Engineer: The target is a helix-turn-helix domain protein from Haliscomenobacter.

Target sequence: MNTVITPKIVASNVRIWRGHLGIKQHVVAAELGVCRKWYGDLENGRVRFKVDQLLVIAQLFNISPGEFFKEKIDFEKQKIAPPRI

Starting minibinder: MSEELKKEMEKLLAKIALIWYELPDIDSPELQKMLSKLFNGDEAPTAEELKKLIKELAKAVKNSPKKYRKKVKEIKKEIEELIKKVKEEEKKSQ

A model of the two together, with the target as the first chain:
Amino acid sequence: MNTVITPKIVASNVRIWRGHLGIKQHVVAAELGVCRKWYGDLENGRVRFKVDQLLVIAQLFNISPGEFFKEKIDFEKQKIAPPRI
Amino acid sequence: MSEELKKEMEKLLAKIALIWYELPDIDSPELQKMLSKLFNGDEAPTAEELKKLIKELAKAVKNSPKKYRKKVKEIKKEIEELIKKVKEEEKKSQ
Repeated sequence: MNTVITPKIVASNVRIWRGHLGIKQHVVAAELGVCRKWYGDLENGRVRFKVDQLLVIAQLFNISPGEFFKEKIDFEKQKIAPPRI
Repeated sequence: MSEELKKEMEKLLAKIALIWYELPDIDSPELQKMLSKLFNGDEAPTAEELKKLIKELAKAVKNSPKKYRKKVKEIKKEIEELIKKVKEEEKKSQ
């Protein structure tokens, strides 16, 4: 059965990737120029990430933004780079 | 398929997914099926699959704002270059 790409999977994948990399929410919020509460709403799916925000986050995580659209997350797709504080 | 070609394909797939993400009214079951297979599959696409992707992508954005139709035109050129590289690798693998 082929899986449908949906916008809701994007917020979940961002949260999972952030947690795997050990990056705190306030760090990502700062990179996006938003407050931590608003970032929490983005990550929970209450507010939809904009494409420009996804691009910033992908660069911060050192992954392709395409990783946010995958049904199964492959943590080996991350280029080797230290997390940013 | 070489690692360089895989990276180029993944980069193109990411661009296409981002266009899909911005266009909430796209209703293209065939494009959706193709993207899901390409993102979640372990095998490289064939040249024929890439040609079909171009056709379905163009159909999906036909009635979309000009901004997105221009983005798809640019992606089409990138896919056409990728098709040439895929065919060259297929010839070597005979």

Analyst: All structures and outcomes here are computed predictions, not measurements.

Engineer: For binding to the target, is the binder's Y21E change an upgrade or a downgrade?

Analyst: A large predicted downgrade. Tyr21, in the binder's first helix, rests against target Pro7, Val10, Arg48, Phe49, Val51, Leu54 and Phe69. It also hydrogen-bonds to the Phe49 backbone and, through its own backbone, to Arg48. With glutamate, the binder cannot be placed reliably, perhaps because charge suits this largely hydrophobic patch poorly.

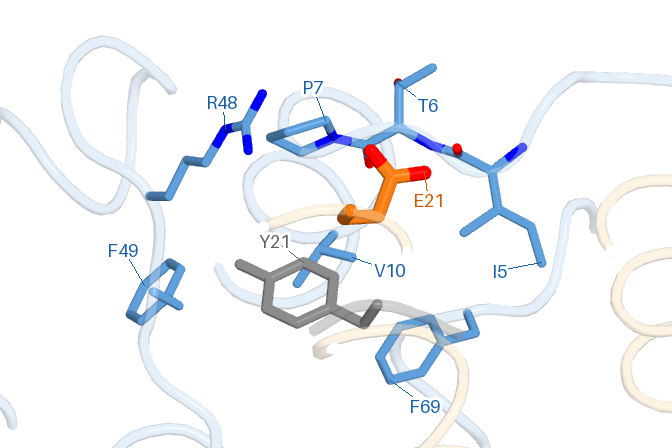
Y21E, with the old side chain gray, the new one orange, and target residues including Val10, Arg48 and Phe49 blue. Dashes in these pictures mark polar contacts in a single prediction; the description keeps to bonds found in a majority of the models.

Engineer: Which way does binding move with Y21I?

Analyst: Sharply downward, by prediction. Isoleucine is hydrophobic but yields no dependable binding mode, suggesting that greasiness alone cannot replace tyrosine's ring and hydroxyl.

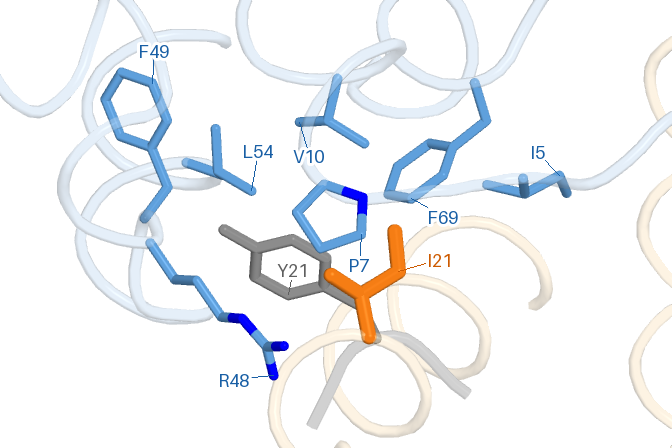
Y21I among target Pro7, Val10, Phe49 and Leu54.

Engineer: Is Y21M positive, negative or null for affinity?

Analyst: Strongly negative in the prediction, with the binder's position again uncertain. Methionine is flexible, but probably cannot reproduce tyrosine's flat packing surface or its hydrogen bond to target Phe49.

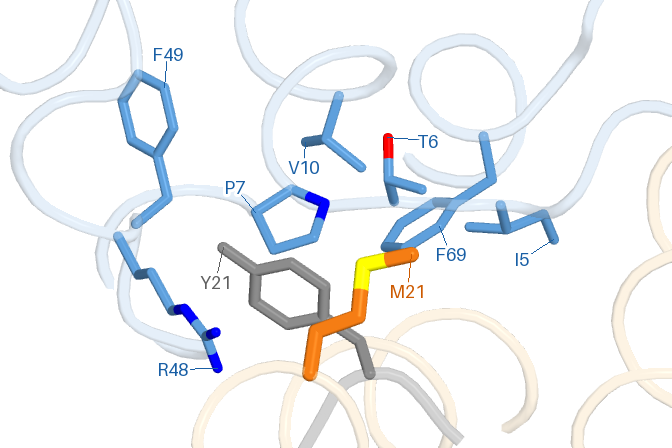
Y21M with target Pro7, Arg48, Phe49 and Phe69.

Engineer: Does F39L improve binding over the starting design?

Analyst: Yes, predicted binding improves, and this becomes the parent sequence for further changes. In the binder's second helix, Phe39 touches target Ile5, Gly66 and Lys70, whereas leucine meets target Phe69. Binder Ser36 loses its hydrogen bond to the target's Thr3 backbone. The smaller side chain may seat the helix better, though the contacts do not settle that.

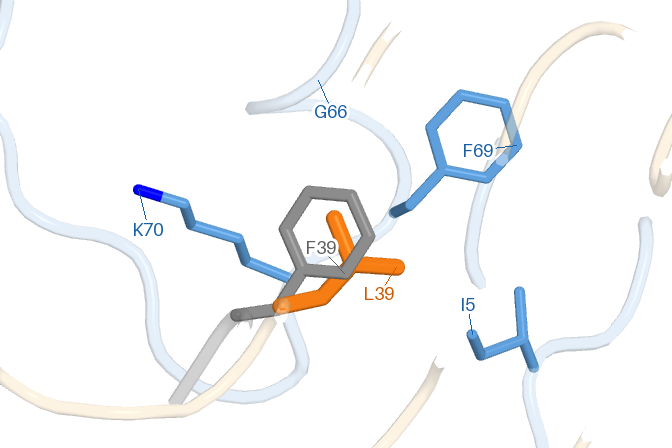
F39L beside target Ile5, Gly66, Phe69 and Lys70.

Engineer: With Leu39 in place, is Y21E an upgrade or a downgrade?

Analyst: A severe downgrade, as modelled. Binder Tyr21 still hydrogen-bonds to target Arg48 and Phe49 in the parent sequence, and glutamate leaves no convincing complex.

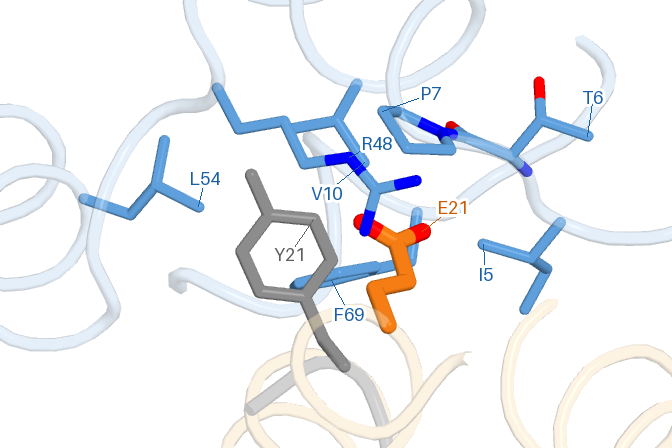
Y21E with target Val10, Arg48, Leu54 and Phe69.

Engineer: In which direction does A17W take binding?

Analyst: Steeply downward in the prediction. Ala17, in the binder's first helix, lies against target Phe69. Tryptophan keeps that contact and reaches target Ile5, which binder Leu35 lets go. Binder Lys33 and Leu39 pick up target Asn2 and Lys70, respectively. The bulk seems to disturb a close fit.

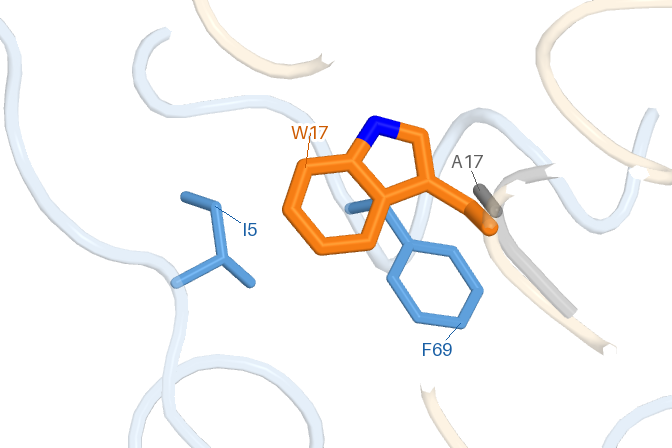
A17W next to target Ile5 and Phe69.

Engineer: How does P24E rate for affinity?

Analyst: Positive, as computed, so it joins F39L in the parent sequence. Pro24, in a binder loop, touches target Arg48. Glutamate keeps that contact and adds a salt bridge, while binder Trp20 gains packing against target Thr6, Pro7 and Phe69. Both the charge pairing and the extra packing plausibly help.

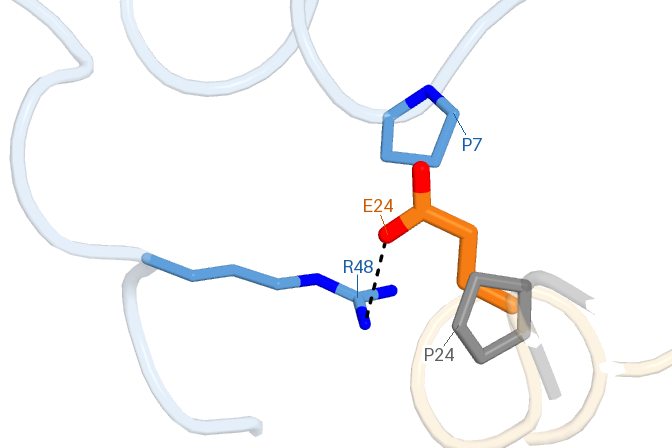
P24E near target Pro7 and Arg48.

Engineer: Does Y21E improve binding over this new parent sequence?

Analyst: No, predicted binding falls heavily, and no reliable arrangement emerges. The salt bridge to target Arg48 apparently cannot make up for losing binder Tyr21.

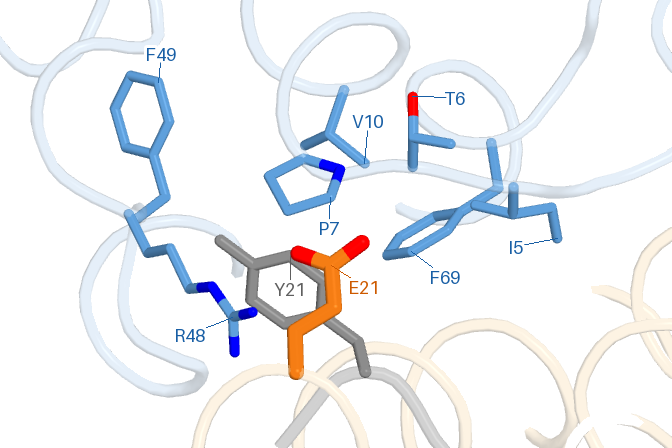
Y21E alongside target Pro7, Val10, Arg48 and Phe49.

Engineer: Is A14H a step up or down?

Analyst: A predicted step down. Ala14, in the binder's first helix, only grazes target Ser64 and Gly66. Histidine hydrogen-bonds to the former and leans on the latter, but binder Leu39 loses target Phe69. The new contacts may come at the expense of better packing nearby.

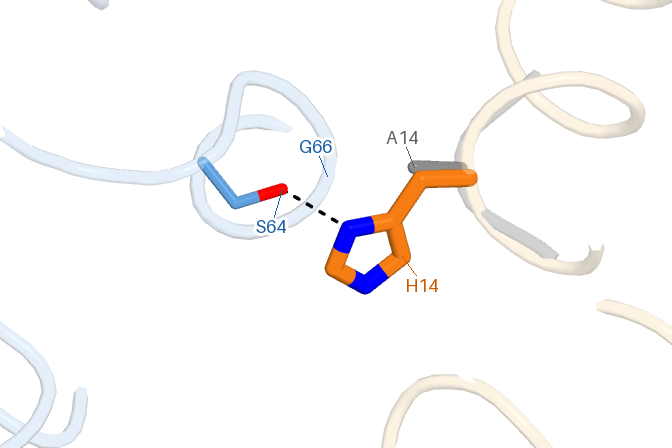
A14H beside target Ser64 and Gly66.

Engineer: Which way does W20I shift binding?

Analyst: Downward, as modelled. Trp20, in the binder's first helix, spans target Ile5, Thr6, Pro7 and Phe69, while isoleucine reaches only Ile5. Among other shifts, binder Gln32 and Ser36 lose their hydrogen bonds to that residue's backbone. The broad ring probably helps hold the target's N-terminal stretch in place.

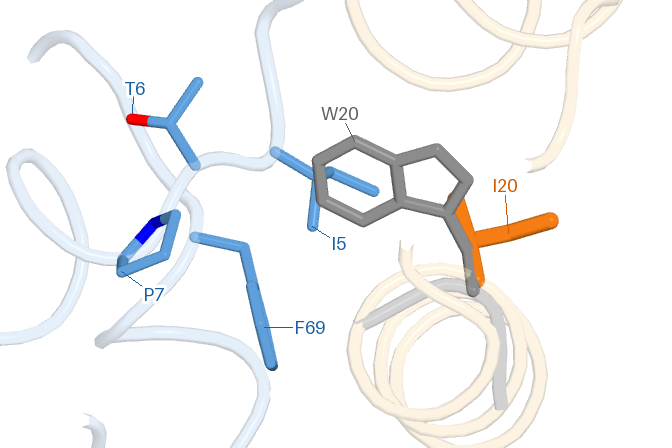
W20I with target Ile5, Thr6, Pro7 and Phe69.

Engineer: Rate Y21D as positive, negative or null for affinity.

Analyst: Strongly negative, by prediction, with no trustworthy placement of the binder. Short, charged aspartate seems unable to fill the patch that tyrosine covers around target Val10, Val51 and Leu54.

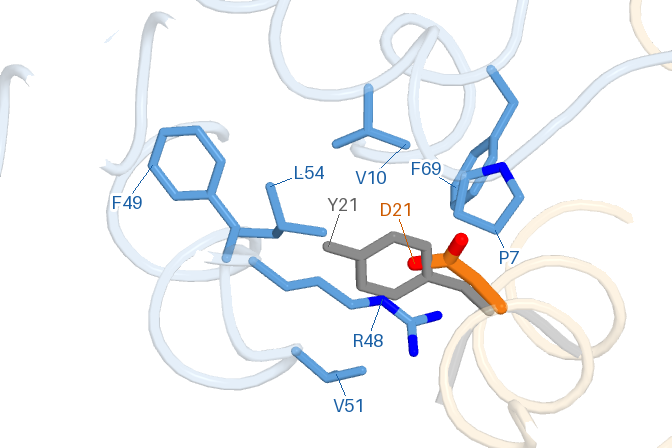
Y21D laid onto the parent sequence's pose, with target Val10, Phe49, Val51 and Leu54.

Engineer: Does L18Y bind better than the parent sequence?

Analyst: No, computed binding declines. Leu18, in the binder's first helix, nestles against target Val51, Pro65 and Phe69. Tyrosine keeps these, adds target Leu54 and hydrogen-bonds to the Pro65 backbone, but binder Leu39 loses target Phe69. The ring may be too large for this spot.

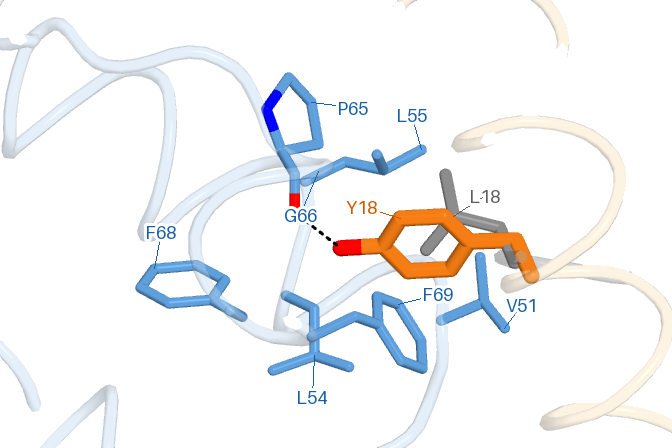
L18Y among target Val51, Leu54, Pro65 and Phe69.

Engineer: Is W20T an upgrade or a downgrade?

Analyst: An expected downgrade. Of tryptophan's partners, threonine keeps only target Ile5. Binder Tyr21 trades target Pro7 for Ile5, and binder Ser36 loses its hydrogen bond to the Ile5 backbone. Like isoleucine, threonine seems too small to cover this surface.

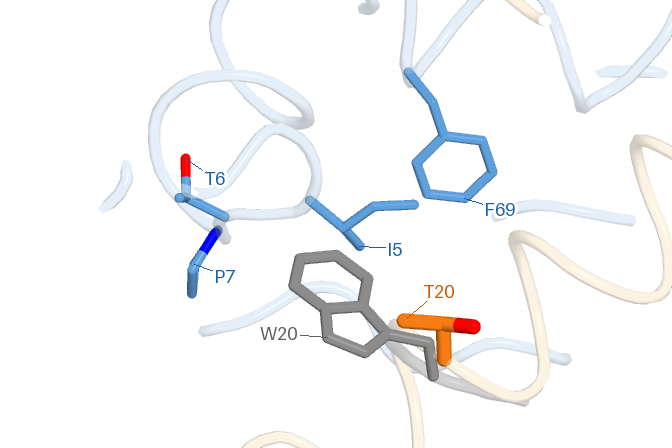
W20T near target Ile5, Thr6, Pro7 and Phe69.

Engineer: What direction does binding take with A17K?

Analyst: Far downward in the prediction. Lysine still touches target Phe69, but binder Trp20 loses target Thr6, Pro7 and Phe69. Together with A17W, this suggests there is room only for a small side chain.

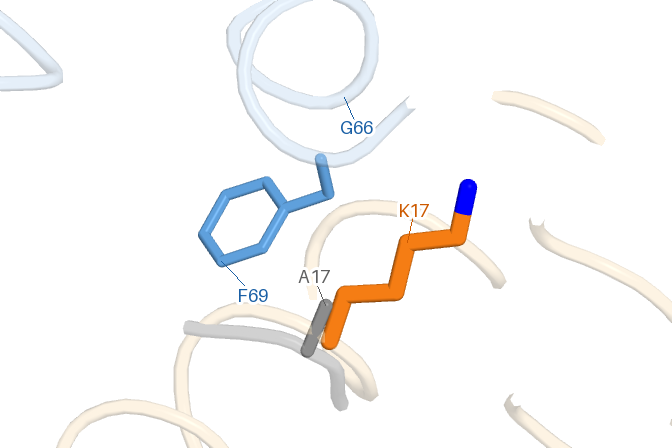
A17K beside target Gly66 and Phe69.

Engineer: Is K11E positive, negative or null for affinity?

Analyst: Null, most likely: predicted binding is about level, and the parent sequence keeps Lys11. Neither side chain at this first-helix position makes a lasting target contact, which may be why reversing the charge matters little.

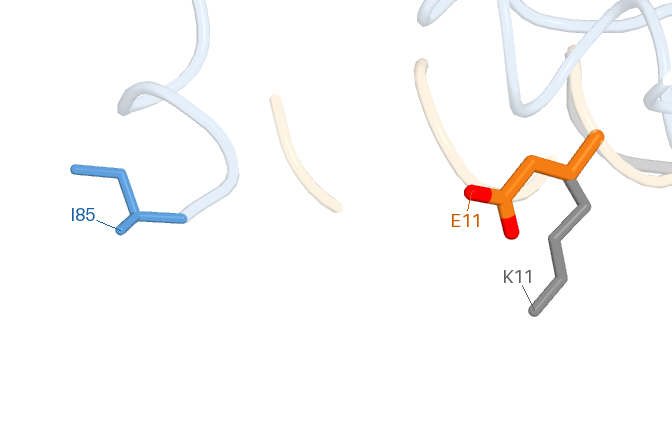
K11E shown with target Ile85.

Engineer: Does L18F improve on the parent sequence?

Analyst: No, modelled binding weakens. Phenylalanine keeps leucine's contacts and adds target Leu54, but binder Trp20 loses target Phe69. As with tyrosine, an aromatic ring here appears to displace another binder residue from that spot.

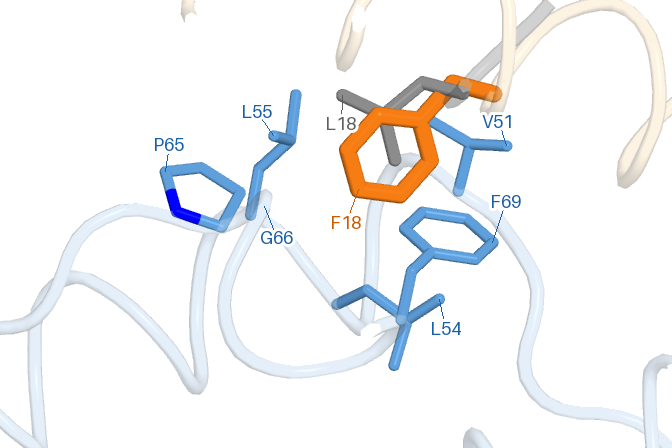
L18F with target Val51, Leu54, Pro65 and Phe69.

Engineer: Does S36L count as an upgrade or a downgrade?

Analyst: A predicted downgrade. Ser36, in the binder's second helix, hydrogen-bonds to the target's Ile5 backbone, whereas leucine can only press against that residue. Binder Trp20 loses target Thr6 and Pro7, and binder Tyr21 also loses Pro7. A small polar group probably suits this stretch of backbone better.

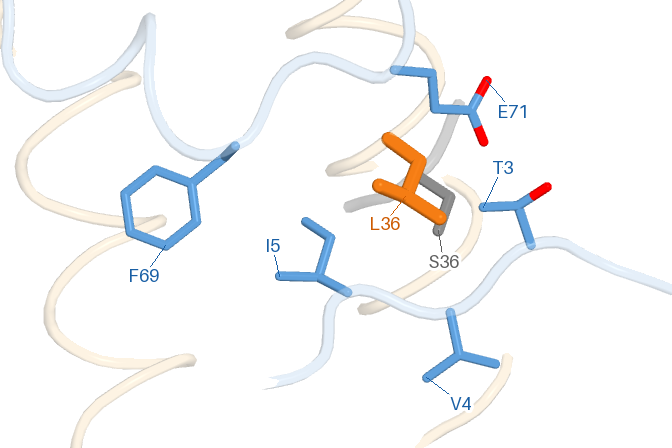
S36L near target Thr3, Val4 and Ile5.

Engineer: Which way does binding go with E24W?

Analyst: Downward, as computed. Tryptophan in this loop touches target Thr6, Pro7 and Arg48 but gives up the salt bridge, and binder Leu39 loses target Phe69. Charge pairing seems worth more here than added surface.

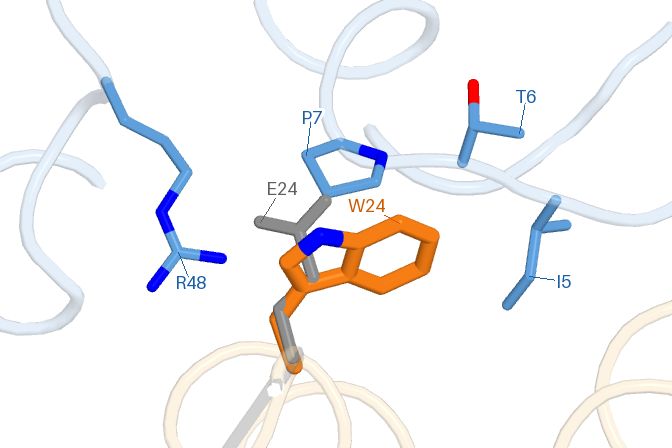
E24W beside target Thr6, Pro7 and Arg48.

Engineer: Which design is best overall?

Analyst: The one carrying F39L and P24E. It is predicted to bind far better than the start, with moderate confidence in its modelled interface.

Final sequence: MSEELKKEMEKLLAKIALIWYELEDIDSPELQKMLSKLLNGDEAPTAEELKKLIKELAKAVKNSPKKYRKKVKEIKKEIEELIKKVKEEEKKSQ

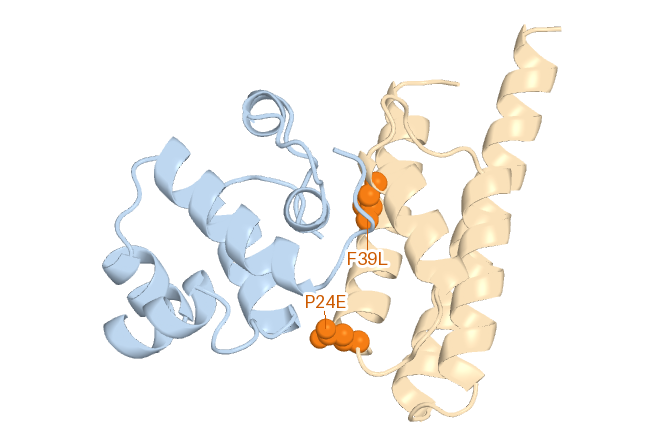
The final complex, with the target pale blue, the binder pale orange, and the P24E and F39L side chains as orange spheres.

Engineer: What does this target want from a binder?

Analyst: The predictions favor tyrosine at binder position 21, covering a hydrophobic patch and hydrogen-bonding to target Arg48 and Phe49. Around target Phe69, they favor closely fitted binder side chains: small Ala17, aliphatic Leu18 and Leu39, and broad Trp20. On the polar side, they favor an acidic residue at binder position 24 facing target Arg48, and a small hydrogen-bonding residue at 36 facing the target's Ile5 backbone. Binder Gln32 and Asn40 also bond to the target's backbone, at Ile5 and Glu71, though no change tests them.

The predictions argue most strongly against replacing binder Tyr21 or enlarging Ala17. They also disfavor shrinking position 20, aromatic rings at 18, histidine at 14, tryptophan at 24 and leucine at 36. Bulkier side chains often gain local contacts while costing others, particularly on target Phe69.